# Designing a nanobody against a SUKH-3 immunity protein

The target is the SUKH-3 immunity protein of a toxin-antitoxin system from Actinomycetes.

Target sequence: MAENDADALKLLHELDDPEWIEWPRGYDPRKTGRLFADLLARLNVAFESLCVSEQDVQDSSEYGRITIPDKATIAGTRIVVCVSKFGSLALICADNPRAYLGTEEAQQEGVLDATDLATTRAALTGLGYVVIPEELIENEYEGQTLLRTPGQRVSWWDRYFGER

Starting nanobody, numbered sequentially: EVQLLESGGGLVQPGGSLRLSCAASGRTVSDYRMAWFRQAPGKERELVSEINYFGSETYADSVKGRFTISRDNSKNTLYLQMNSLKPEDTAVYYCNARTWENKKAVGYWGQGTLVTVSS

Predicted starting complex, target first:
């Protein structure tokens, strides 16, 4: 568990190339889009609902999002899955991205059911996505890429899911 | 450490307006990602609006065009201007701040302020 966070943080550093800010070296939007379409199909089946998607976002390191509608979730609150252009990184977020400090807070507040979380995680990992804990991605960025004016503080979220 | 105190709630008729305030102590609001959440009776808490470290604003679909988040660094205060209020906006509204302590993300919550929209 603690080593899983350490492994995730190591990956965030490994993907961080200062020369490639909005998308990674060798970015293939067709391949990324096919995997995203497969994810949407898998989530539609798993939640027995038509999930809403937004993809190929311009001027952003986020590739796209899939919203599992509130009517399909046990807690009655939508689940938003965010996918990065980088490293097949994905986030599972209750209600809106960055609304809660991680899935643990979301579960404590009653807006995310553990079963729905497990189902969503399984769909992502089954397709080879790397699920990063939302609380980790919100930590302060410690890498080399200049995302803002020098001295301005940013998060890992800004690095891999942020607007450009 | 940050302490958050909300104010400005009250009873208002449908179509009316209110401005909520969240006074922050300890650090300037420009150093935090700040947000408004709300919780209606018998419902789960939901995000209403947020403003990030860079000043980018986001809004829940249910409030877009009616609510405006803003902050005043000179008063160390976050605001939520709520216009065209509807009965479904009735809830306790909470201020939330997120900052970094030793590079870890840490969240702070206010105690909440009640908004009732009723005839």
């Amino acid at each position: 568990m603690a080593e899983n966070d350490a492994d995730a943080l190591k990956l965030l550093h490994e993907l961080d190339d200062p020369e490639w800010i909005e998308w990674p070296r060798g970015y293939d939007p067709r391949k990324t889009g096919r995997l995203f379409a497969d994810l949407l199909a898998r989530l539609n089946v798993a939640f027995e609902s038509l999930c809403v998607s937004e993809q190929d976002v311009q001027d952003s390191s986020e590739y796209g999002r899939i919203t599992i509608p509130d009517k399909a979730t046990i807690a009655g609150t939508r689940i938003v899955v965010c996918v990065s252009k980088f490293g097949s990184l994905a986030l599972i977020c209750a209600d809106n991205p960055r609304a809660y400090l991680g899935t643990e807070e979301a579960q404590q507040e009653g807006v995310l059911d553990a079963t729905d979380l497990a189902t969503t995680r399984a769909a992502l990992t089954g397709l080879g996505y790397v699920v990063i804990p939302e609380e980790l991605i919100e930590n302060e960025y410690e890498g080399q890429t200049l995302l803002r004016t020098p001295g301005q503080r940013v998060s890992w979220w800004d690095r891999y899911f942020g607007e450009r | 450490e940050v302490q958050l105190l909300e104010s400005g709630g009250g009873l208002v008729q449908p179509g009316g307006s209110l401005r909520l305030s969240c006074a922050a102590s300890g650090r300037t609001v420009s150093d935090y990602r700040m947000a408004w959440f709300r919780q209606a009776p018998g419902k789960e808490r939901e995000l209403v609006s947020e403003i990030n470290y860079f000043g980018s604003e986001t809004y829940a679909d249910s409030v877009k065009g009616r609510f405006t988040i803003s902050r005043d660094n000179s008063k160390n205060t976050l605001y939520l201007q709520m216009n065209s209020l509807k009965p479904e906006d009735t809830a306790v509204y909470y201020c939330n701040a997120r900052t970094w302590e030793n590079k870890k993300a840490v969240g702070y919550w206010g105690q909440g302020t009640l908004v009732t929209v009723s005839s």

All structures and binding outcomes here come from computation, not experiment.

## Design 1

Problem: Binder Asn52 has no steady contact, while Ser56 and Lys104 graze target Glu163 and Asn139, respectively. What do p.Asn52Glu, p.Ser56Lys and p.Lys104His do?

Solution: The modelled interface deteriorates sharply, so the starting nanobody remains the current lead. No reliable pose emerges to show which substitution is responsible.

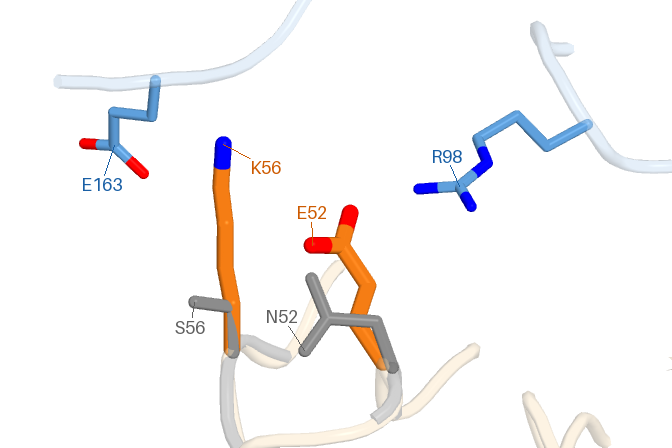
Substitutions p.Asn52Glu and p.Ser56Lys are overlaid on the earlier pose, with old side chains gray, new ones orange, and target Arg98 and Glu163 blue. The close-ups each come from a single predicted structure, whose polar contacts are dashed; some don't hold up in repeat predictions, and the text doesn't count them.

## Design 2

Problem: Binder Glu50 brushes target Arg98; binder Arg27 and Asn52 lack steady contacts. How do p.Arg27Asn, p.Glu50Gln and p.Asn52Ser fare?

Solution: They are expected to enhance affinity greatly, and all carry forward. Gln50 hydrogen-bonds to the target's Pro97 backbone and rests against its Arg98, while binder Arg33 gains a bond to the target's Ala99 backbone. Glutamine's hydrogen-bond donor, which glutamate lacks, may explain this, though its effect is not isolated.

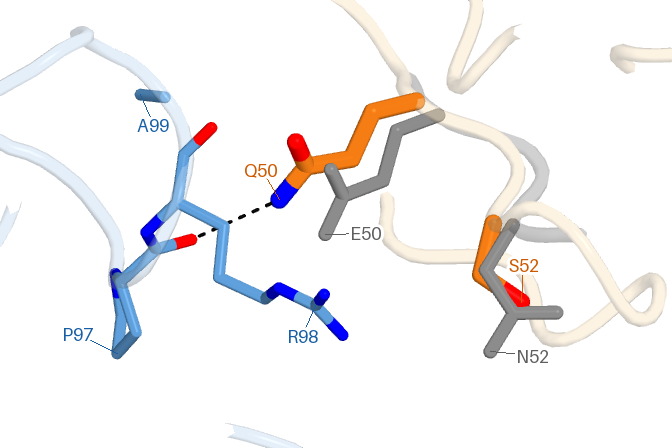
Substitutions p.Glu50Gln and p.Asn52Ser appear with target Pro97, Arg98 and Ala99.

## Design 3

Problem: Binder Arg98 hydrogen-bonds to the target's Arg98 backbone, lies against its Leu101 and salt-bridges its Glu138. Binder Lys104 skims target Asn139. What follows from p.Arg98Trp and p.Lys104Tyr?

Solution: The pair is predicted to destabilize the complex severely. The binder cannot be placed confidently, perhaps because tryptophan adds bulk and removes the salt bridge.

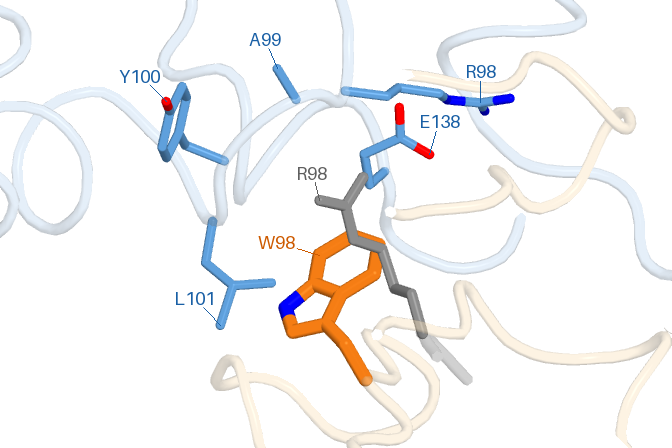
Substitution p.Arg98Trp appears with target Arg98, Leu101 and Glu138.

## Design 4

Problem: Binder Gln50 contacts target Pro97 and Arg98; binder Asn27 and Ser52 have no steady partners. What about p.Asn27Arg, p.Gln50Glu and p.Ser52Gln?

Solution: Expected affinity falls below the current lead's. Glu50 loses the backbone bond, Gln52 only grazes target Arg98, and binder Arg27 nears positively charged target Arg153. Both the lost bond and repulsion may contribute.

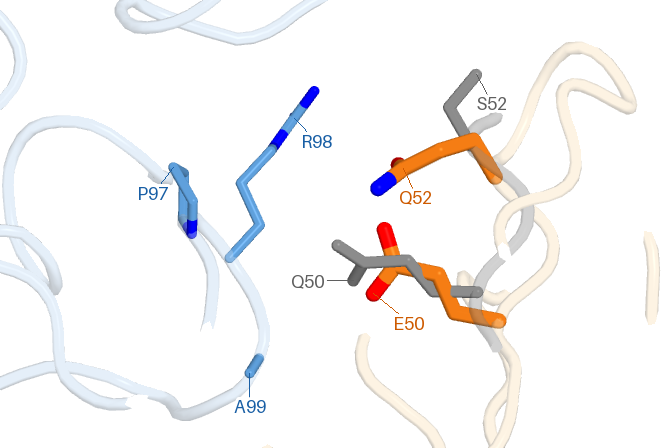
Substitutions p.Gln50Glu and p.Ser52Gln appear with target Pro97, Arg98 and Ala99.

## Design 5

Problem: Binder Arg98, in CDR3, engages target Arg98, Leu101 and Glu138. What does p.Arg98Ile do alone?

Solution: The modelled interface deteriorates. Isoleucine still touches target Leu101 but forms neither the salt bridge nor the backbone bond, suggesting that nonpolar contact cannot replace arginine's charged tip.

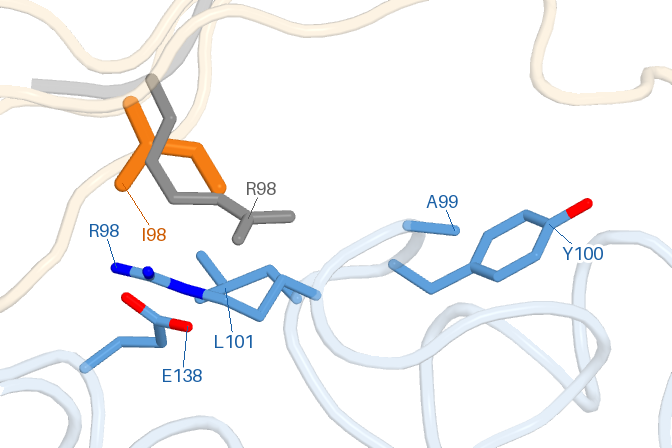
Substitution p.Arg98Ile appears with target Arg98, Leu101 and Glu138.

## Design 6

Problem: Binder Tyr32 lacks steady contacts, and Phe54 lies against target Arg148, Gln152 and Asp158. How do p.Tyr32Arg and p.Phe54Tyr fare?

Solution: They are predicted to stabilize the complex, and this design becomes the current lead. Arg32 finds no steady partner and Tyr54 retains only target Arg148, so the contacts leave the gain unexplained.

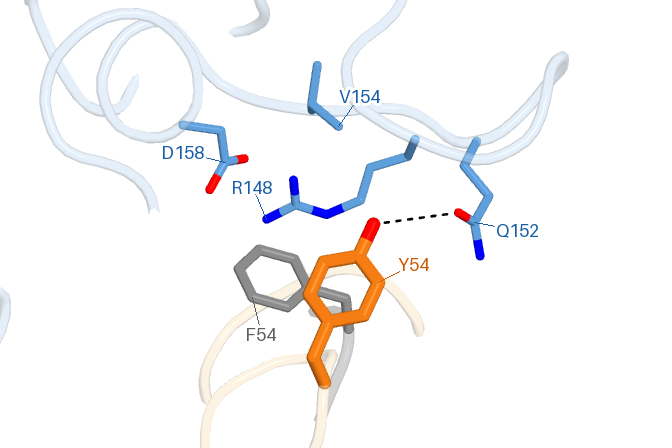
Substitution p.Phe54Tyr appears with target Arg148, Gln152 and Asp158.

## Design 7

Problem: Binder Tyr53 just reaches target Gln152. What happens with p.Tyr53Phe?

Solution: Predicted affinity is essentially unchanged, and tyrosine stays. Phenylalanine makes the same glancing contact, so the hydroxyl probably contributes little.

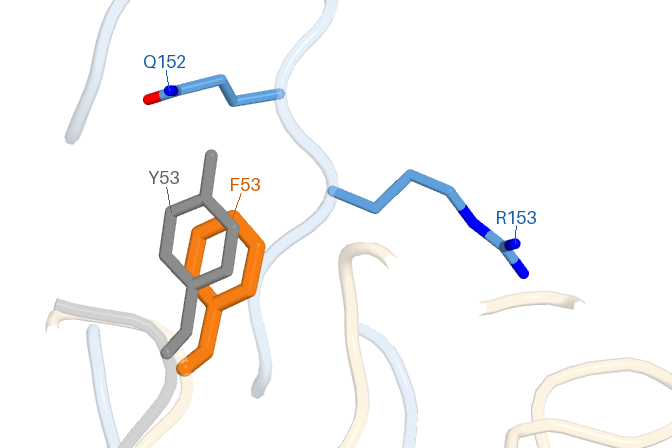
Substitution p.Tyr53Phe appears with target Gln152 and Arg153.

## Design 8

Problem: Binder Asp31 and Gly107 lightly touch target Arg153 and Leu101, respectively. What do p.Asp31His and p.Gly107Asp do?

Solution: They are expected to reduce affinity steeply, and no dependable pose remains. Removing an acid near arginine, or adding one beside leucine, could be responsible.

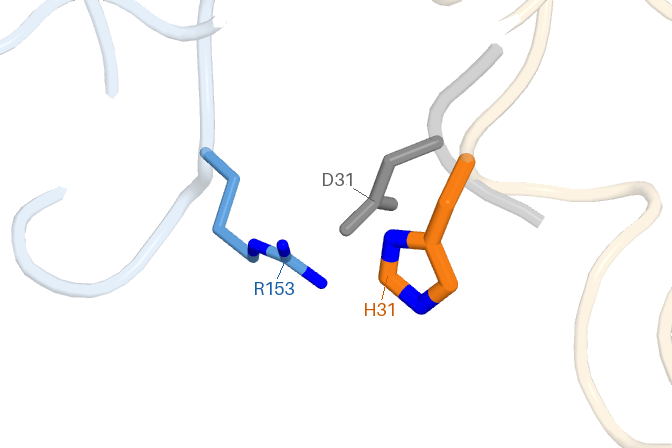
Substitution p.Asp31His is overlaid on the earlier pose beside target Arg153.

## Design 9

Problem: Binder Arg33 and Arg98 hydrogen-bond to the target backbone at Arg98 and Ala99. Binder Arg98 also meets target Leu101, and binder Tyr53 grazes target Gln152. What about p.Arg33Asn, p.Tyr53Asp and p.Arg98Phe?

Solution: The modelled interface deteriorates greatly. Asp53 salt-bridges target Arg98 and Arg148 but approaches the target's like-charged Asp158. Binder Asn33 and Phe98 pack without backbone bonds. These costs may outweigh the new bridges.

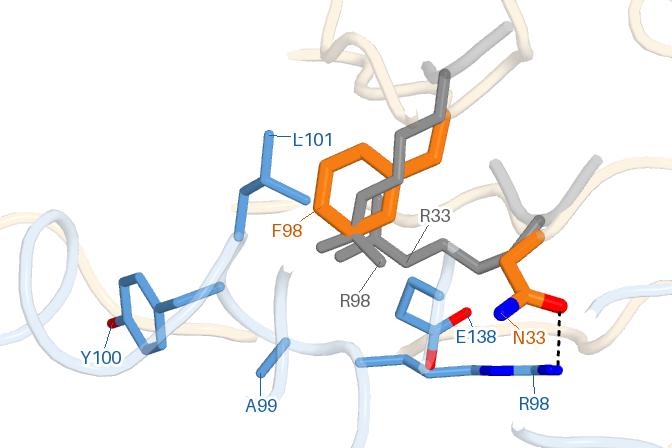
Substitutions p.Arg98Phe and p.Arg33Asn appear with target Arg98, Ala99 and Leu101.

## Design 10

Problem: Binder Tyr53 still only skims target Gln152. What does p.Tyr53Asn do?

Solution: The modelled interface improves, making this the current lead. Asn53 hydrogen-bonds to target Arg98 and Asp158. Its amide, both acceptor and donor, probably suits these oppositely charged neighbours.

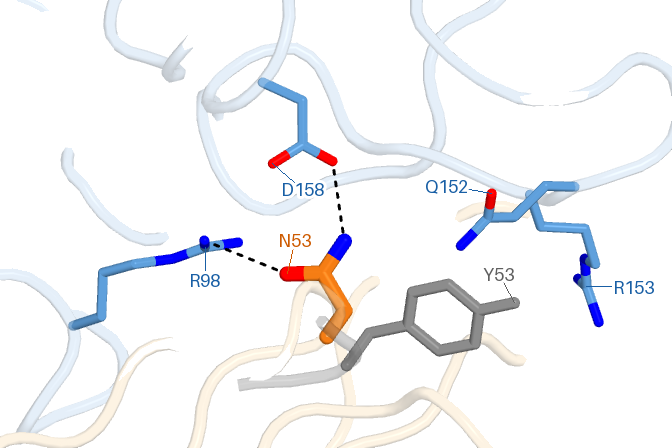
Substitution p.Tyr53Asn appears with target Arg98, Gln152 and Asp158.

## Design 11

Problem: Binder Arg33, in CDR1, bonds to the target backbone at Arg98 and Ala99. How does p.Arg33Phe fare?

Solution: It is predicted to destabilize the complex markedly. Phe33 presses against target Arg98, which loses its bond to binder Asn53. The ring cannot replace the backbone bonds and may also disturb its neighbours.

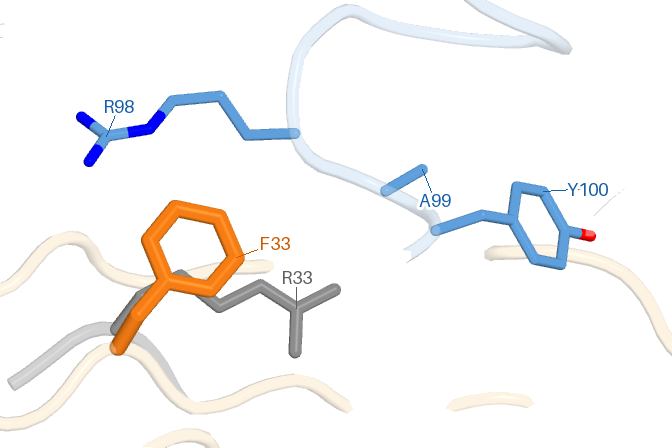
Substitution p.Arg33Phe appears with target Arg98, Ala99 and Tyr100.

## Design 12

Problem: Binder Arg32 now sits near target Arg153, and binder Gln50 bonds to the target's Pro97 backbone. What follows from p.Arg32Gly and p.Gln50Arg?

Solution: Expected affinity drops sharply. Gly32 has no steady contact, Arg50 lies against target Arg98, and binder Asn53 loses both hydrogen bonds. Crowding two arginines together plausibly outweighs a new salt bridge between binder Asp31 and target Arg153.

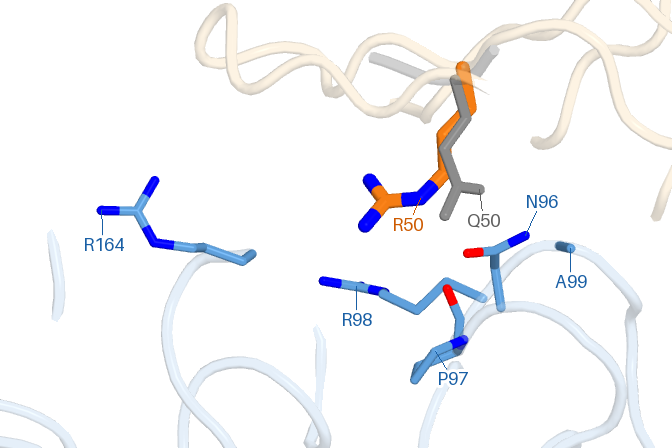
Substitution p.Gln50Arg appears with target Pro97 and Arg98.

## Design 13

Problem: Binder Ser52 and Asn96 brush target Arg98 and Ala99, respectively. What do p.Ser52Arg and p.Asn96Ile do?

Solution: The modelled interface deteriorates severely. Ile96 has no steady partner, Arg52 meets target Arg98, and binder Asn53 again loses both bonds. Repulsion between the arginines is a likely contributor.

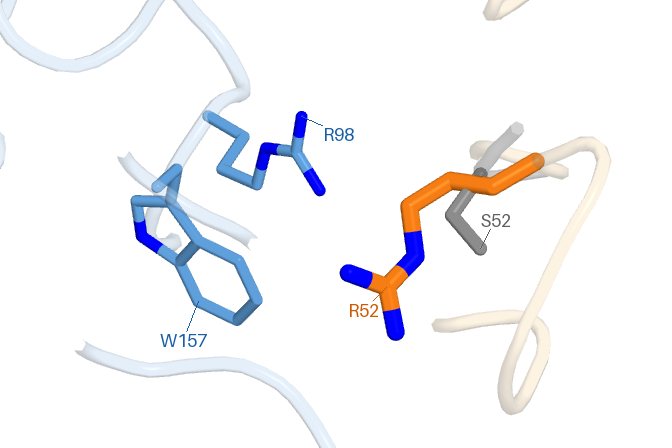
Substitution p.Ser52Arg appears with target Arg98 and Trp157.

## Design 14

Problem: Binder Arg33 holds the target backbone at Arg98 and Ala99. What does p.Arg33Asn do alone?

Solution: Predicted affinity stays about level, and the current lead keeps arginine. Asn33 merely grazes target Arg98, while binder Tyr54 shifts to target Gly162 and Glu163. The backbone bonds thus seem dispensable, pointing to ring bulk as phenylalanine's problem here.

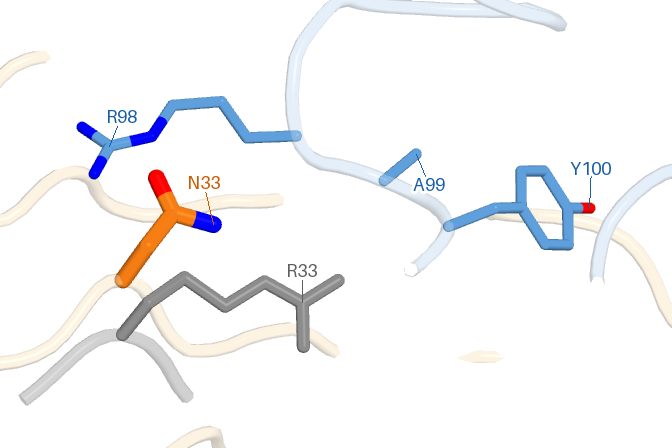
Substitution p.Arg33Asn appears with target Arg98, Ala99 and Tyr100.

## Design 15

Problem: Binder Arg33 and Gln50 bond to the target's Pro97–Ala99 backbone, and binder Asn96 skims target Ala99. What about p.Arg33Tyr, p.Gln50Leu and p.Asn96Ile?

Solution: Together they are expected to reduce affinity. Tyr33 keeps a backbone bond to target Arg98, but binder Leu50 makes only faint contacts and Ile96 no steady ones. Losing glutamine's hydrogen bond may contribute.

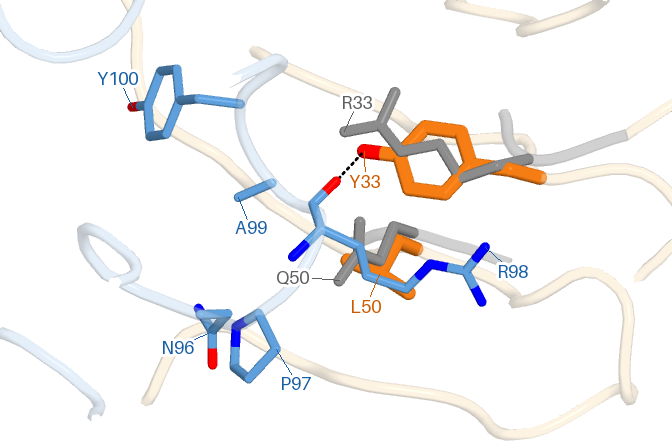
Substitutions p.Arg33Tyr and p.Gln50Leu appear with target Pro97, Arg98 and Ala99.

## Design 16

Problem: Binder Arg33 bonds to target Arg98 and Ala99, binder Asn53 to target Arg98 and Asp158, and binder Lys104 grazes target Asn139. How do p.Arg33Asp, p.Asn53Gly and p.Lys104Ser fare?

Solution: A large destabilization of the complex is predicted, with no trustworthy pose. Removing two sets of hydrogen bonds at once may be too costly.

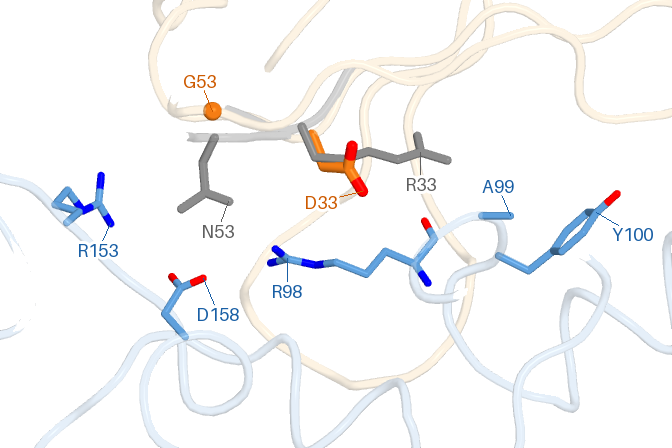
Substitutions p.Arg33Asp and p.Asn53Gly are overlaid on the earlier pose beside target Arg98, Ala99 and Asp158.

## Design 17

Problem: Binder Arg98 and Lys103 salt-bridge target Glu138 and Glu142, respectively; binder Val106 brushes target Leu101. What follows from p.Arg98Lys, p.Lys103Asn and p.Val106Pro?

Solution: The modelled interface deteriorates greatly, and the binder's placement becomes uncertain. Lysine's shorter reach, the lost charge at 103 or proline's constraint on CDR3 could each matter.

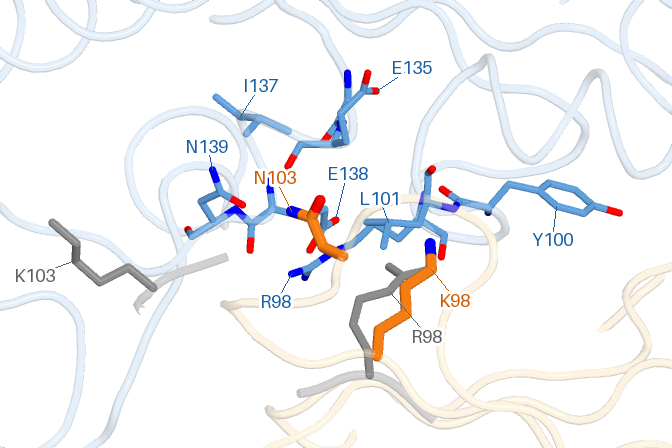
Substitutions p.Arg98Lys and p.Lys103Asn are overlaid on the earlier pose beside target Leu101, Glu138 and Asn139.

## What the predictions favor

Design 10 is best overall, with far better predicted binding than the start. It carries p.Arg27Asn, p.Tyr32Arg, p.Glu50Gln, p.Asn52Ser, p.Tyr53Asn and p.Phe54Tyr.

Final sequence: EVQLLESGGGLVQPGGSLRLSCAASGNTVSDRRMAWFRQAPGKERELVSQISNYGSETYADSVKGRFTISRDNSKNTLYLQMNSLKPEDTAVYYCNARTWENKKAVGYWGQGTLVTVSS

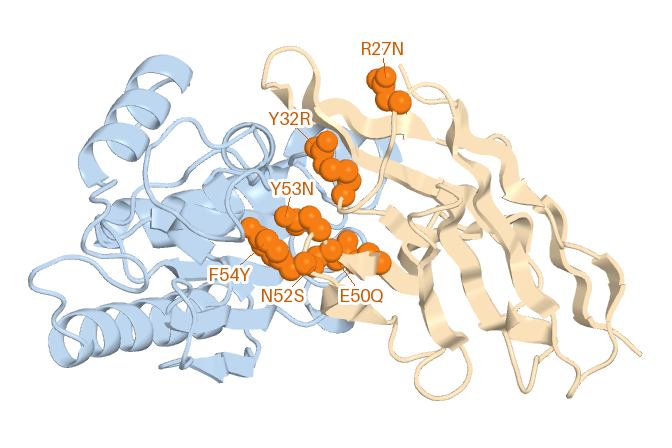
The final complex shows the target in pale blue, the binder in pale orange and the changed side chains as orange spheres.

The predictions favor neutral amides around target Arg98: binder Gln50 for the target's Pro97 backbone, and binder Asn53 between target Arg98 and Asp158. Nearby, aromatic binder Tyr54 covers target Arg148 and Asp158, and binder position 33 accepts arginine or asparagine.

In CDR3, they favor Arg98 paired with target Glu138. Binder Lys103 pairs with target Glu142, while binder Trp100 and Ala105 add packing and hydrogen bonds around target Glu138 and Asn139, although none of these three is tested alone.

The predictions argue against phenylalanine at binder position 33 and nonpolar residues at 98. Less certainly, because the substitutions come in groups, they also disfavor glutamate or leucine at 50, and arginine at 50 or 52 beside the target's own Arg98.